# Minibinder design against a Mammaliicoccus pathogenicity island protein

The target is a pathogenicity island protein from Mammaliicoccus.

Target sequence: MKNELFEIVNLKDDMEILQEKFDDLIQSNQWLIEEHFCSDRLKSKDEMMKHGIGYYEQRIRLTQSQKLLEVYQKEMDELIFKLDSELNKLHEEGAEND

Starting binder: MLERVIKEAEVELRINKHLYEATPGDSRYRAELAAEIEAIASALSAFQAYRDAGGRDRRLPERIVEEASAEIRSSRLRAILQELVN

Predicted starting complex, target first:
């Protein structure tokens, strides 16, 4: 009982860290949108040129964002698996004590 | 403004660190991430020291921005740094 509760508290801490990683990624994507995608459409030649000059940075930041989403998804899967394991141990212990 | 620069540098630093950790160890891209991490960390440290000292010497932020802009590749961070000295 107390060992599983200790591990569950540690998993909660790890989930809070992962949530902060998602928060950072969301903020980065918001900046990308504000910097390069703030208009509904490009209307002038100058707007089209500015967007084209920014293509390299846009591509890098989108690629990085996709990579980090994949990494964070795997971290979430691992945390869910570990939590499920600890909850199963608690359930088994409760049934044995009854 | 200075607090915004510090916050945005902190976010960019953490993102670059996570990308570095997720990137294979011998790539040119990983070396570029390491250089960006060092540049952002150095600039962040200098701005935090400036803030902690009271933030009164206006010429010191201009020198920090000049040095950071030469090494930081992120155009977003460079634009925010320029707003700080304008």
């Amino acid at each position: 009982m107390k060992n599983e509760l200790f591990e569950i508290v540690n998993l909660k801490d790890d989930m809070e860290i992962l949530q902060e990683k998602f928060d950072d990624l969301i903020q980065s994507n918001q900046w990308l949108i504000e910097e390069h995608f703030c208009s509904d459409r490009l209307k002038s030649k100058d707007e089209m040129m500015k967007h084209g000059i920014g293509y390299y940075e846009q591509r890098i930041r989108l690629t990085q964002s996709q990579k980090l989403l994949e990494v964070y998804q795997k971290e979430m899967d691992e945390l869910i698996f570990k939590l499920d394991s600890e909850l199963n141990k608690l359930h088994e212990e409760g049934a044995e004590n009854d | 403004m200075l607090e915004r620069v510090i916050k945005e540098a902190e976010v960019e630093l953490r993102i670059n660190k996570h990308l570095y950790e997720a990137t294979p160890g011998d790539s040119r891209y990983r070396a570029e991430l390491a250089a960006e991490i060092e540049a952002i960390a150095s600039a962040l440290s200098a701005f935090q020291a400036y803030r902690d000292a009271g933030g009164r010497d206006r010429r010191l932020p201009e020198r920090i921005v000049e040095e950071a802009s030469a090494e930081i590749r992120s155009s977003r961070l460079r634009a925010i740094l320029q707003e700080l000295v304008n």

All structures and outcomes here come from computed predictions of the interface, not from measurements.

## Helix 1 at target Asp24 and Trp31

Arg14 to Asn on the binder: predicted binding is flat against the starting design, which remains the reference, the best design so far. Arg14, in helix 1, forms a salt bridge with target Asp24, and the shorter, neutral Asn hydrogen-bonds to the same residue. A polar contact appears to serve about as well here as a charge pair.

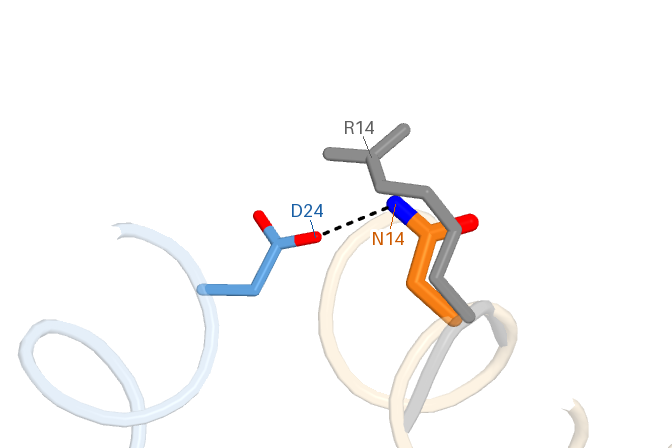
Binder Arg14 to Asn beside target Asp24, with the old side chain in gray, the new one in orange and the target residue in blue. Throughout, dashed lines are the polar contacts of just the one model drawn; only those that persist from model to model count as bonds in the text.

Glu8 to Arg is worth a look, because it greatly improves predicted binding to the target. Both side chains lie against target Trp31, but Arg also forms a salt bridge with target Glu35. Replacing a negative charge near that acid with a positive one plausibly explains the gain, even though Arg8 sits close to the positive target Arg61 and binder Arg76 loses its packing against target Glu35. This mutant becomes the reference.

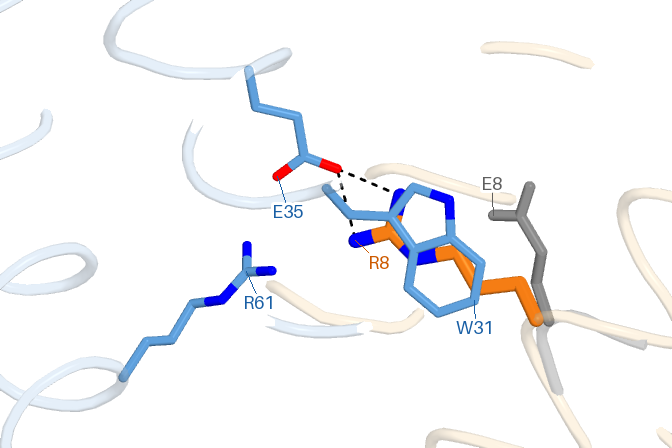
Binder Glu8 to Arg, with target Trp31, Glu35 and Arg61.

## Helix 4 and the middle of helix 1

Ser75 to Pro yields a binder predicted to grip the target about as firmly as the reference. In helix 4, Ser75 touches and hydrogen-bonds to target Glu57. Pro has no hydroxyl for that bond, but its ring rests against target Glu57, Ile60 and Arg61. Binder Glu12 also gains a hydrogen bond to target Ser28, and binder Ile15 meets target Leu25. The gains and the loss may cancel, and Ser75 stays.

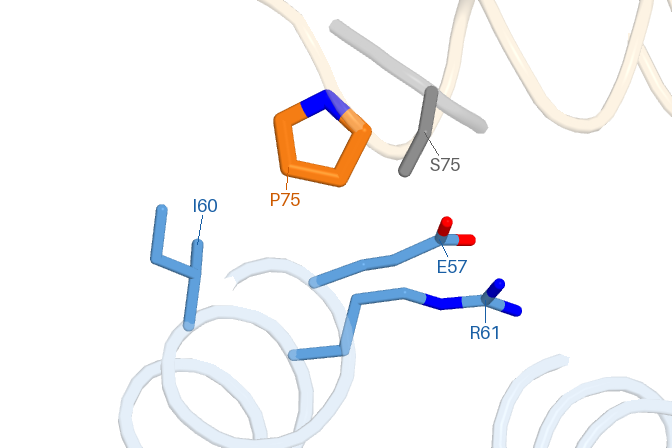
Binder Ser75 to Pro, with target Glu57, Ile60 and Arg61.

Ile15 to Leu with Ile80 to Phe on the binder: predicted binding is up on the reference. Ile15 lies against target Asp24, while Leu, branching farther from the backbone, also reaches the hydrophobic target Leu25 and Leu68. Position 80, in helix 4, makes no lasting target contact with either side chain.

Elsewhere, binder Leu19 meets target Lys67, binder Arg76 meets target Leu32, and binder Ser75 gains a backbone hydrogen bond to target Glu57. Binder Arg8 is no longer close to target Arg61. The contacts point toward Leu15, but neither mutation is tested alone, and both are carried into the new reference.

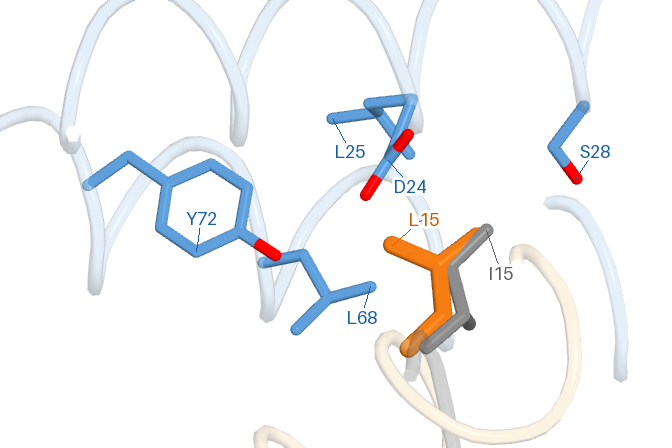
Binder Ile15 to Leu, with target Asp24, Leu25, Ser28, Leu68 and Tyr72.

Leu33 to His with Arg76 to Lys deserves a look, because the pair severely impairs predicted binding. Position 33, in helix 2, only grazes target Gln64 before and after. Arg76 lies across target Leu32, Glu35, Glu57 and Arg61 and forms salt bridges with both glutamates, whereas Lys touches target Glu35, His36 and Glu57 without those bridges. The hydrogen bond from binder Tyr29 to target Gln64 also goes, as does the backbone bond of binder Ser75. Keeping the charge evidently does not preserve the contacts, though His33 may share the blame. Neither mutation is kept.

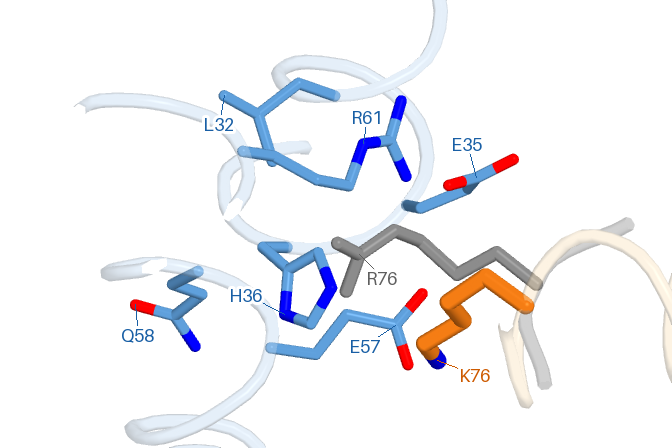
Binder Arg76 to Lys, with target Leu32, Glu35, His36, Glu57, Gln58 and Arg61.

Leu15 to Lys yields a binder expected to hold the target far less firmly than the reference. Lys still touches target Leu68 and finds a hydrogen bond to target Ser28, but gives up the packing against target Asp24 and Leu25. Binder Arg76 also loses its packing with target Leu32 and Glu35. The new bond is probably poor compensation for placing a charge beside a hydrophobic patch, and Leu15 stays.

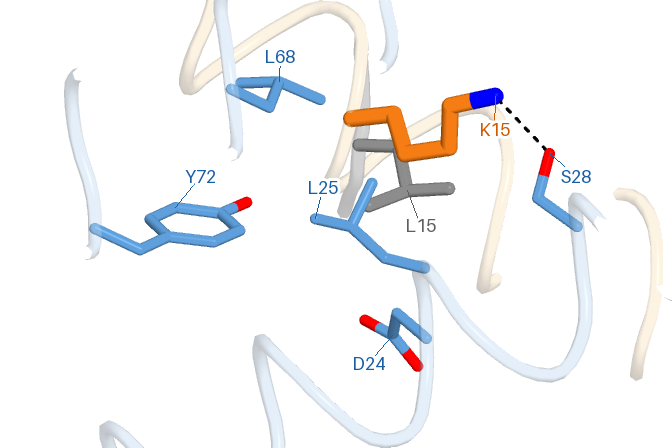
Binder Leu15 to Lys, with target Asp24, Leu25, Ser28, Leu68 and Tyr72.

## Helices 1 and 2, from target Asp24 to Gln64

Leu19 to Trp on the binder: computed binding is down against the reference. Leu19, in helix 1, fits against target Gln64, Lys67 and Leu68. Trp keeps Gln64 but trades the others for target Ile60, and binder Tyr29 loses its hydrogen bond to target Gln64. Although binder His18 now reaches target Leu68, the large ring seems a poor fit for this site and is not kept.

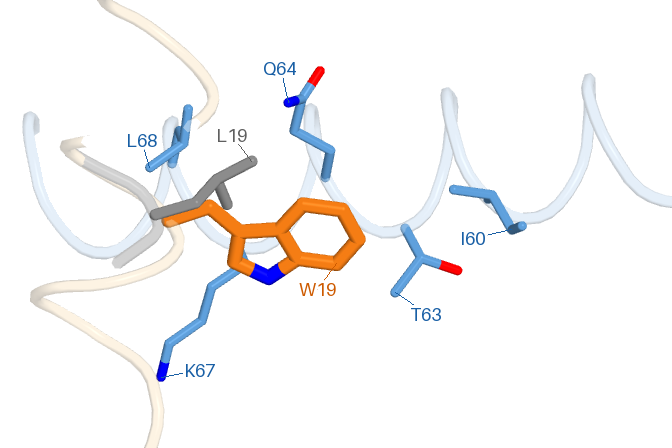
Binder Leu19 to Trp, with target Ile60, Thr63, Gln64, Lys67 and Leu68.

Arg14 to Leu with Leu15 to Ala merits attention, because it sharply weakens predicted binding. Leu14 cannot form the salt bridge with target Asp24 and hardly reaches it, while Ala15 keeps only a glancing contact with target Leu68. Binder Tyr29 and Ser75 lose hydrogen bonds, and binder Arg76 leaves target Leu32.

New salt bridges, from binder Lys7 to target Asp24 and from binder Glu12 to target Arg61, do not make up the difference. Since position 14 tolerates Asn, lost packing at 15 is the likelier cause, but the effects are not separated. The reference is unchanged.

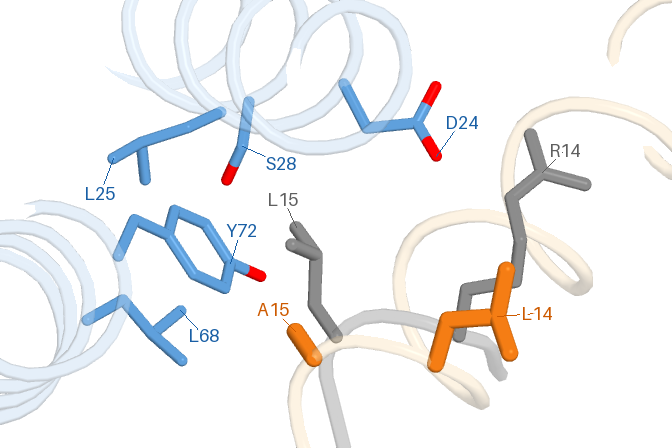
Binder Leu15 to Ala and Arg14 to Leu, with target Asp24, Leu25, Ser28, Leu68 and Tyr72.

Leu19 to Gln gives a binder predicted to grip less firmly than the reference. Gln touches and hydrogen-bonds to target Gln64 but leaves target Lys67 and Leu68, and the bond from binder Tyr29 disappears again. Binder Glu12, Asn16 and His18 gain contacts with target Arg61, Gln64 and Leu68, respectively. These mostly polar additions seem to be worth less than the leucine packing and the tyrosine bond, and Leu19 stays.

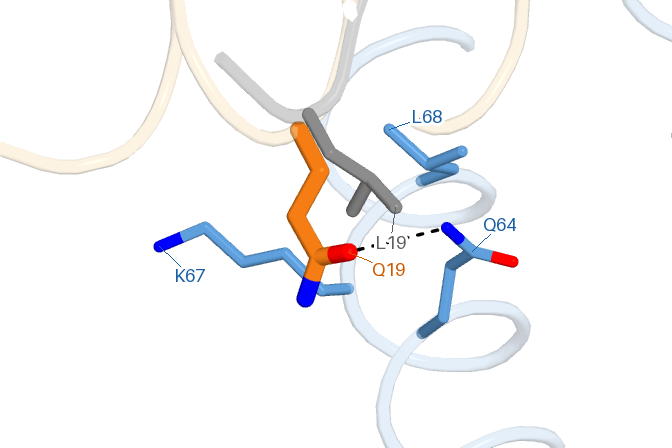
Binder Leu19 to Gln, with target Gln64, Lys67 and Leu68.

Val11 to Asn on the binder: predicted binding falls below the reference. Both side chains sit against target Asp24 and Trp31, and Asn adds a hydrogen bond to the backbone of that aspartate, so the contacts alone do not explain the drop. One possibility is that an amide pays more than valine does to shed water beside the tryptophan ring. Val11 is retained.

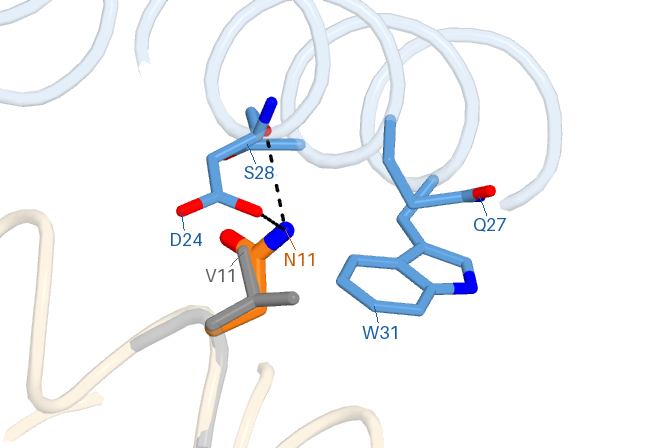
Binder Val11 to Asn, with target Asp24, Gln27, Ser28 and Trp31.

Tyr29 to Phe is worth examining, because it impairs modelled binding to the target. The mutation removes only a hydroxyl from this helix 2 residue. With it goes the hydrogen bond to target Gln64, which the remaining ring scarcely touches. This is the most direct evidence that the bond contributes, and it suggests that its loss is part of the cost in earlier mutants. Tyr29 stays.

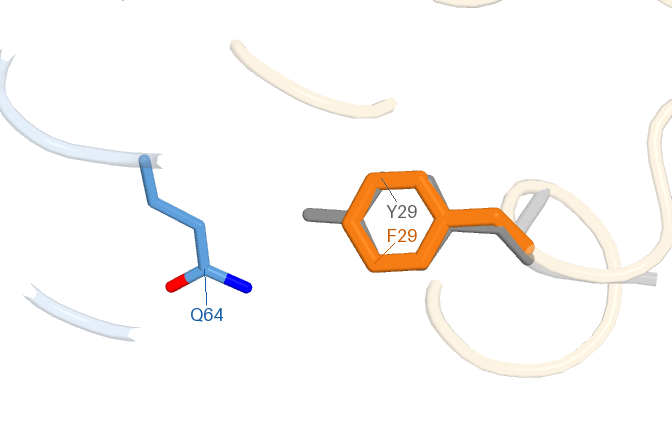
Binder Tyr29 to Phe, with target Gln64.

## Helix 4 at target His36, Glu57 and Arg61

Arg76 to Asp yields a binder predicted to grip the target more firmly than the reference. The charge reversal gives up the salt bridges with target Glu35 and Glu57 and leaves a negative charge near both. In exchange, Asp forms a salt bridge with target Arg61 and a hydrogen bond to target His36, packing against these and Glu57.

Binder Arg73, in the nearby loop, now pairs with target Glu57 and lies against target Ile60, while binder Arg8 is again close to target Arg61. The site holds charges of both signs, and a short acid working with the loop arginine appears to match it better. This mutant becomes the reference.

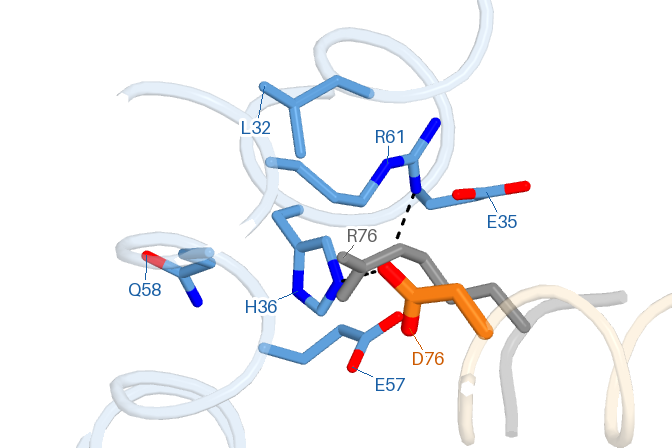
Binder Arg76 to Asp, with target Leu32, Glu35, His36, Glu57, Gln58 and Arg61.

Asp76 to His on the binder: predicted binding is far below the reference. His touches target Glu35, His36 and Glu57 and hydrogen-bonds to the latter two, and binder Ser75 regains a bond to target Glu57. However, the salt bridge with target Arg61 is gone, and binder Arg73 lets go of target Glu57 and Ile60. The hydrogen bonds apparently cannot replace that arrangement, and Asp76 stays.

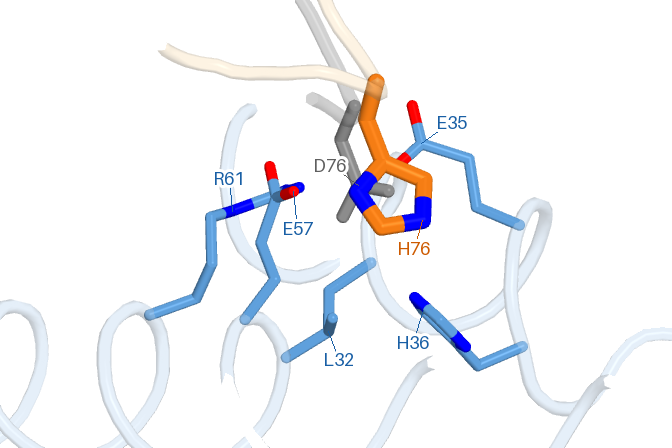
Binder Asp76 to His, with target Leu32, Glu35, His36, Glu57 and Arg61.

## The flanks of helix 1 and the helix 4 patch

His18 to Asp with Glu67 to Lys deserves a look, because it leaves predicted binding essentially unmoved. His18, in helix 1, rests against target Lys21 and Tyr72 and hydrogen-bonds to the tyrosine. Asp keeps the packing and the bond with target Tyr72 but loses target Lys21, which suggests that this contact is dispensable. Binder position 67, in helix 3, has no consistent target contact in either form. Neither mutation is carried forward.

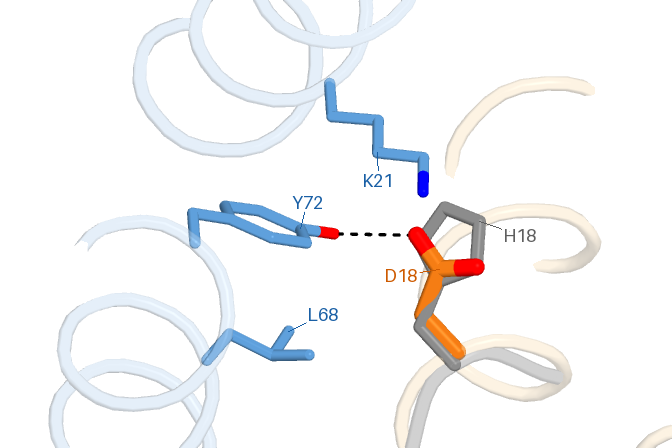
Binder His18 to Asp, with target Lys21, Leu68 and Tyr72.

Asp76 to Glu produces a binder expected to hold the target less firmly than the reference. Glu preserves the charge, the hydrogen bond to target His36 and the salt bridge with target Arg61, but the longer chain also presses against the acidic target Glu35. In the binder's loop, Arg73 loses target Glu57 and Ile60, and Ser74 loses its hydrogen bond to target Glu57. The extra methylene probably unsettles these neighbouring contacts, and Asp76 is retained.

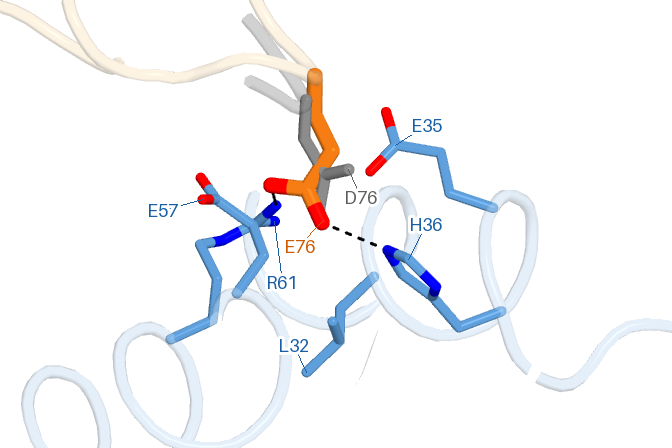
Binder Asp76 to Glu, with target Leu32, Glu35, His36, Glu57 and Arg61.

His18 to Ile on the binder: computed binding is level with the reference. Ile cannot hydrogen-bond to target Tyr72, but it still touches that residue and target Lys21, and adds target Leu68. Together with the Asp mutant, this suggests a permissive position where quite different side chains can maintain contact with the tyrosine. His18 stays.

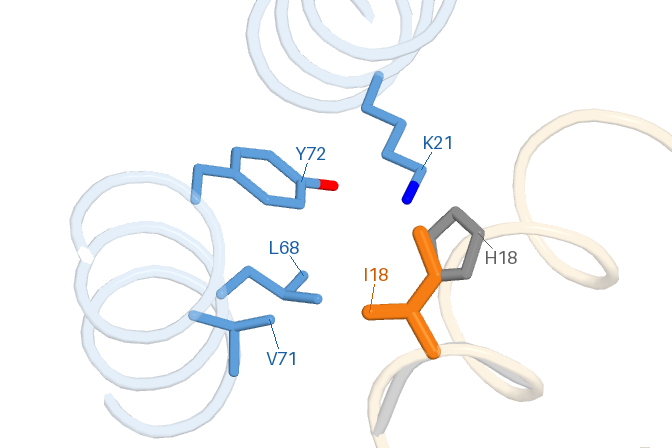
Binder His18 to Ile, with target Lys21, Leu68, Val71 and Tyr72.

Lys7 to Arg merits a look, because it makes no appreciable difference to predicted binding. Lys7, early in helix 1, only brushes target Trp31, whereas Arg lies against target Gln27 and hydrogen-bonds to it. A polar contact at the rim may gain little over contact with water. The reference keeps Lys7.

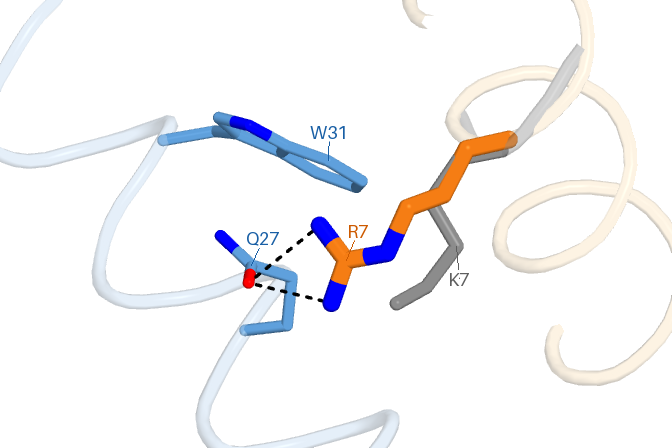
Binder Lys7 to Arg, with target Gln27 and Trp31.

Leu19 to Ala with Asp76 to Glu yields a binder predicted to grip far less firmly than the reference. Ala touches target Gln64 but falls short of target Lys67 and Leu68, and binder Tyr29 loses its hydrogen bond. Glu76 again keeps the bonds to target His36 and Arg61, while binder Arg73 loses target Glu57 and Ile60. Because Glu76 alone causes a smaller drop, shortening Leu19 probably adds a cost of its own. Neither mutation is kept.

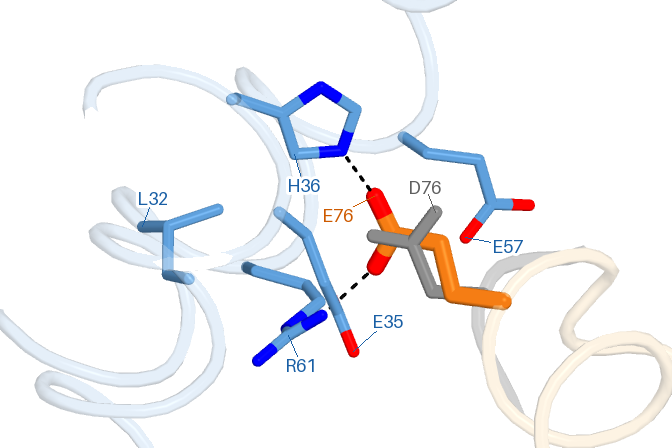
Binder Asp76 to Glu in the double mutant, with target Leu32, Glu35, His36, Glu57 and Arg61.

## The whole interface

The best design overall carries Glu8 to Arg, Ile15 to Leu, Arg76 to Asp and Ile80 to Phe. Its predicted binding is far better than that of the starting design, and its interface is modelled with confidence.

Final binder: MLERVIKRAEVELRLNKHLYEATPGDSRYRAELAAEIEAIASALSAFQAYRDAGGRDRRLPERIVEEASAEIRSSDLRAFLQELVN

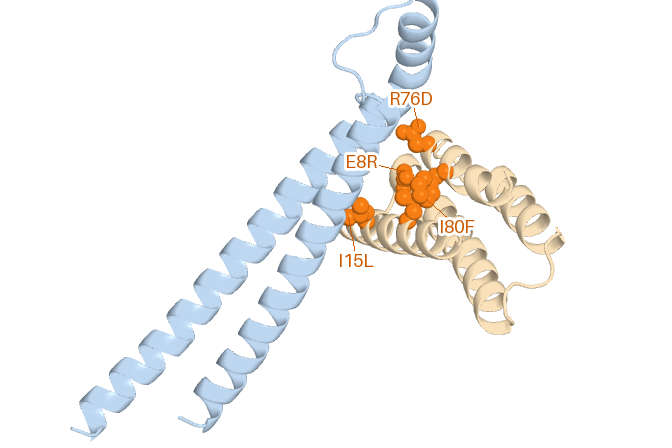
The final complex, with the target in pale blue, the binder in pale orange and the side chains that differ from the start as orange spheres.

The predictions favor a strip of medium-sized hydrophobic side chains along binder helix 1: Val11 against target Asp24 and Trp31, Leu15 against target Leu25 and Leu68, and Leu19 against target Gln64, Lys67 and Leu68. The polar or charged replacements tried along this strip all lower predicted binding, even when they add hydrogen bonds. So do Trp at 19 and the double mutants with Ala at 15 or 19. Phe80 arrives together with Leu15 and has no demonstrated role of its own.

Around the strip, the predictions favor specific polar partners. Binder position 8 does much better with Arg than with Glu beside target Trp31 and Glu35, and binder position 29 prefers the tyrosine hydroxyl for target Gln64. At binder position 76, the preferred side chain is Asp, a short acid that engages target His36 and Arg61 while binder Arg73 and Ser74 hold target Glu57. Arg, Glu and His all fare worse there, as does the double mutant containing Lys.

Binder positions 7, 18 and 75 appear more forgiving, and position 14 accepts Asn, but none of these substitutions brings a clear predicted gain. The changes to avoid, according to the predictions, are those that thin the leucine packing, break the bond from binder Tyr29, or separate binder Arg73 from the target, whatever new contacts they offer in return.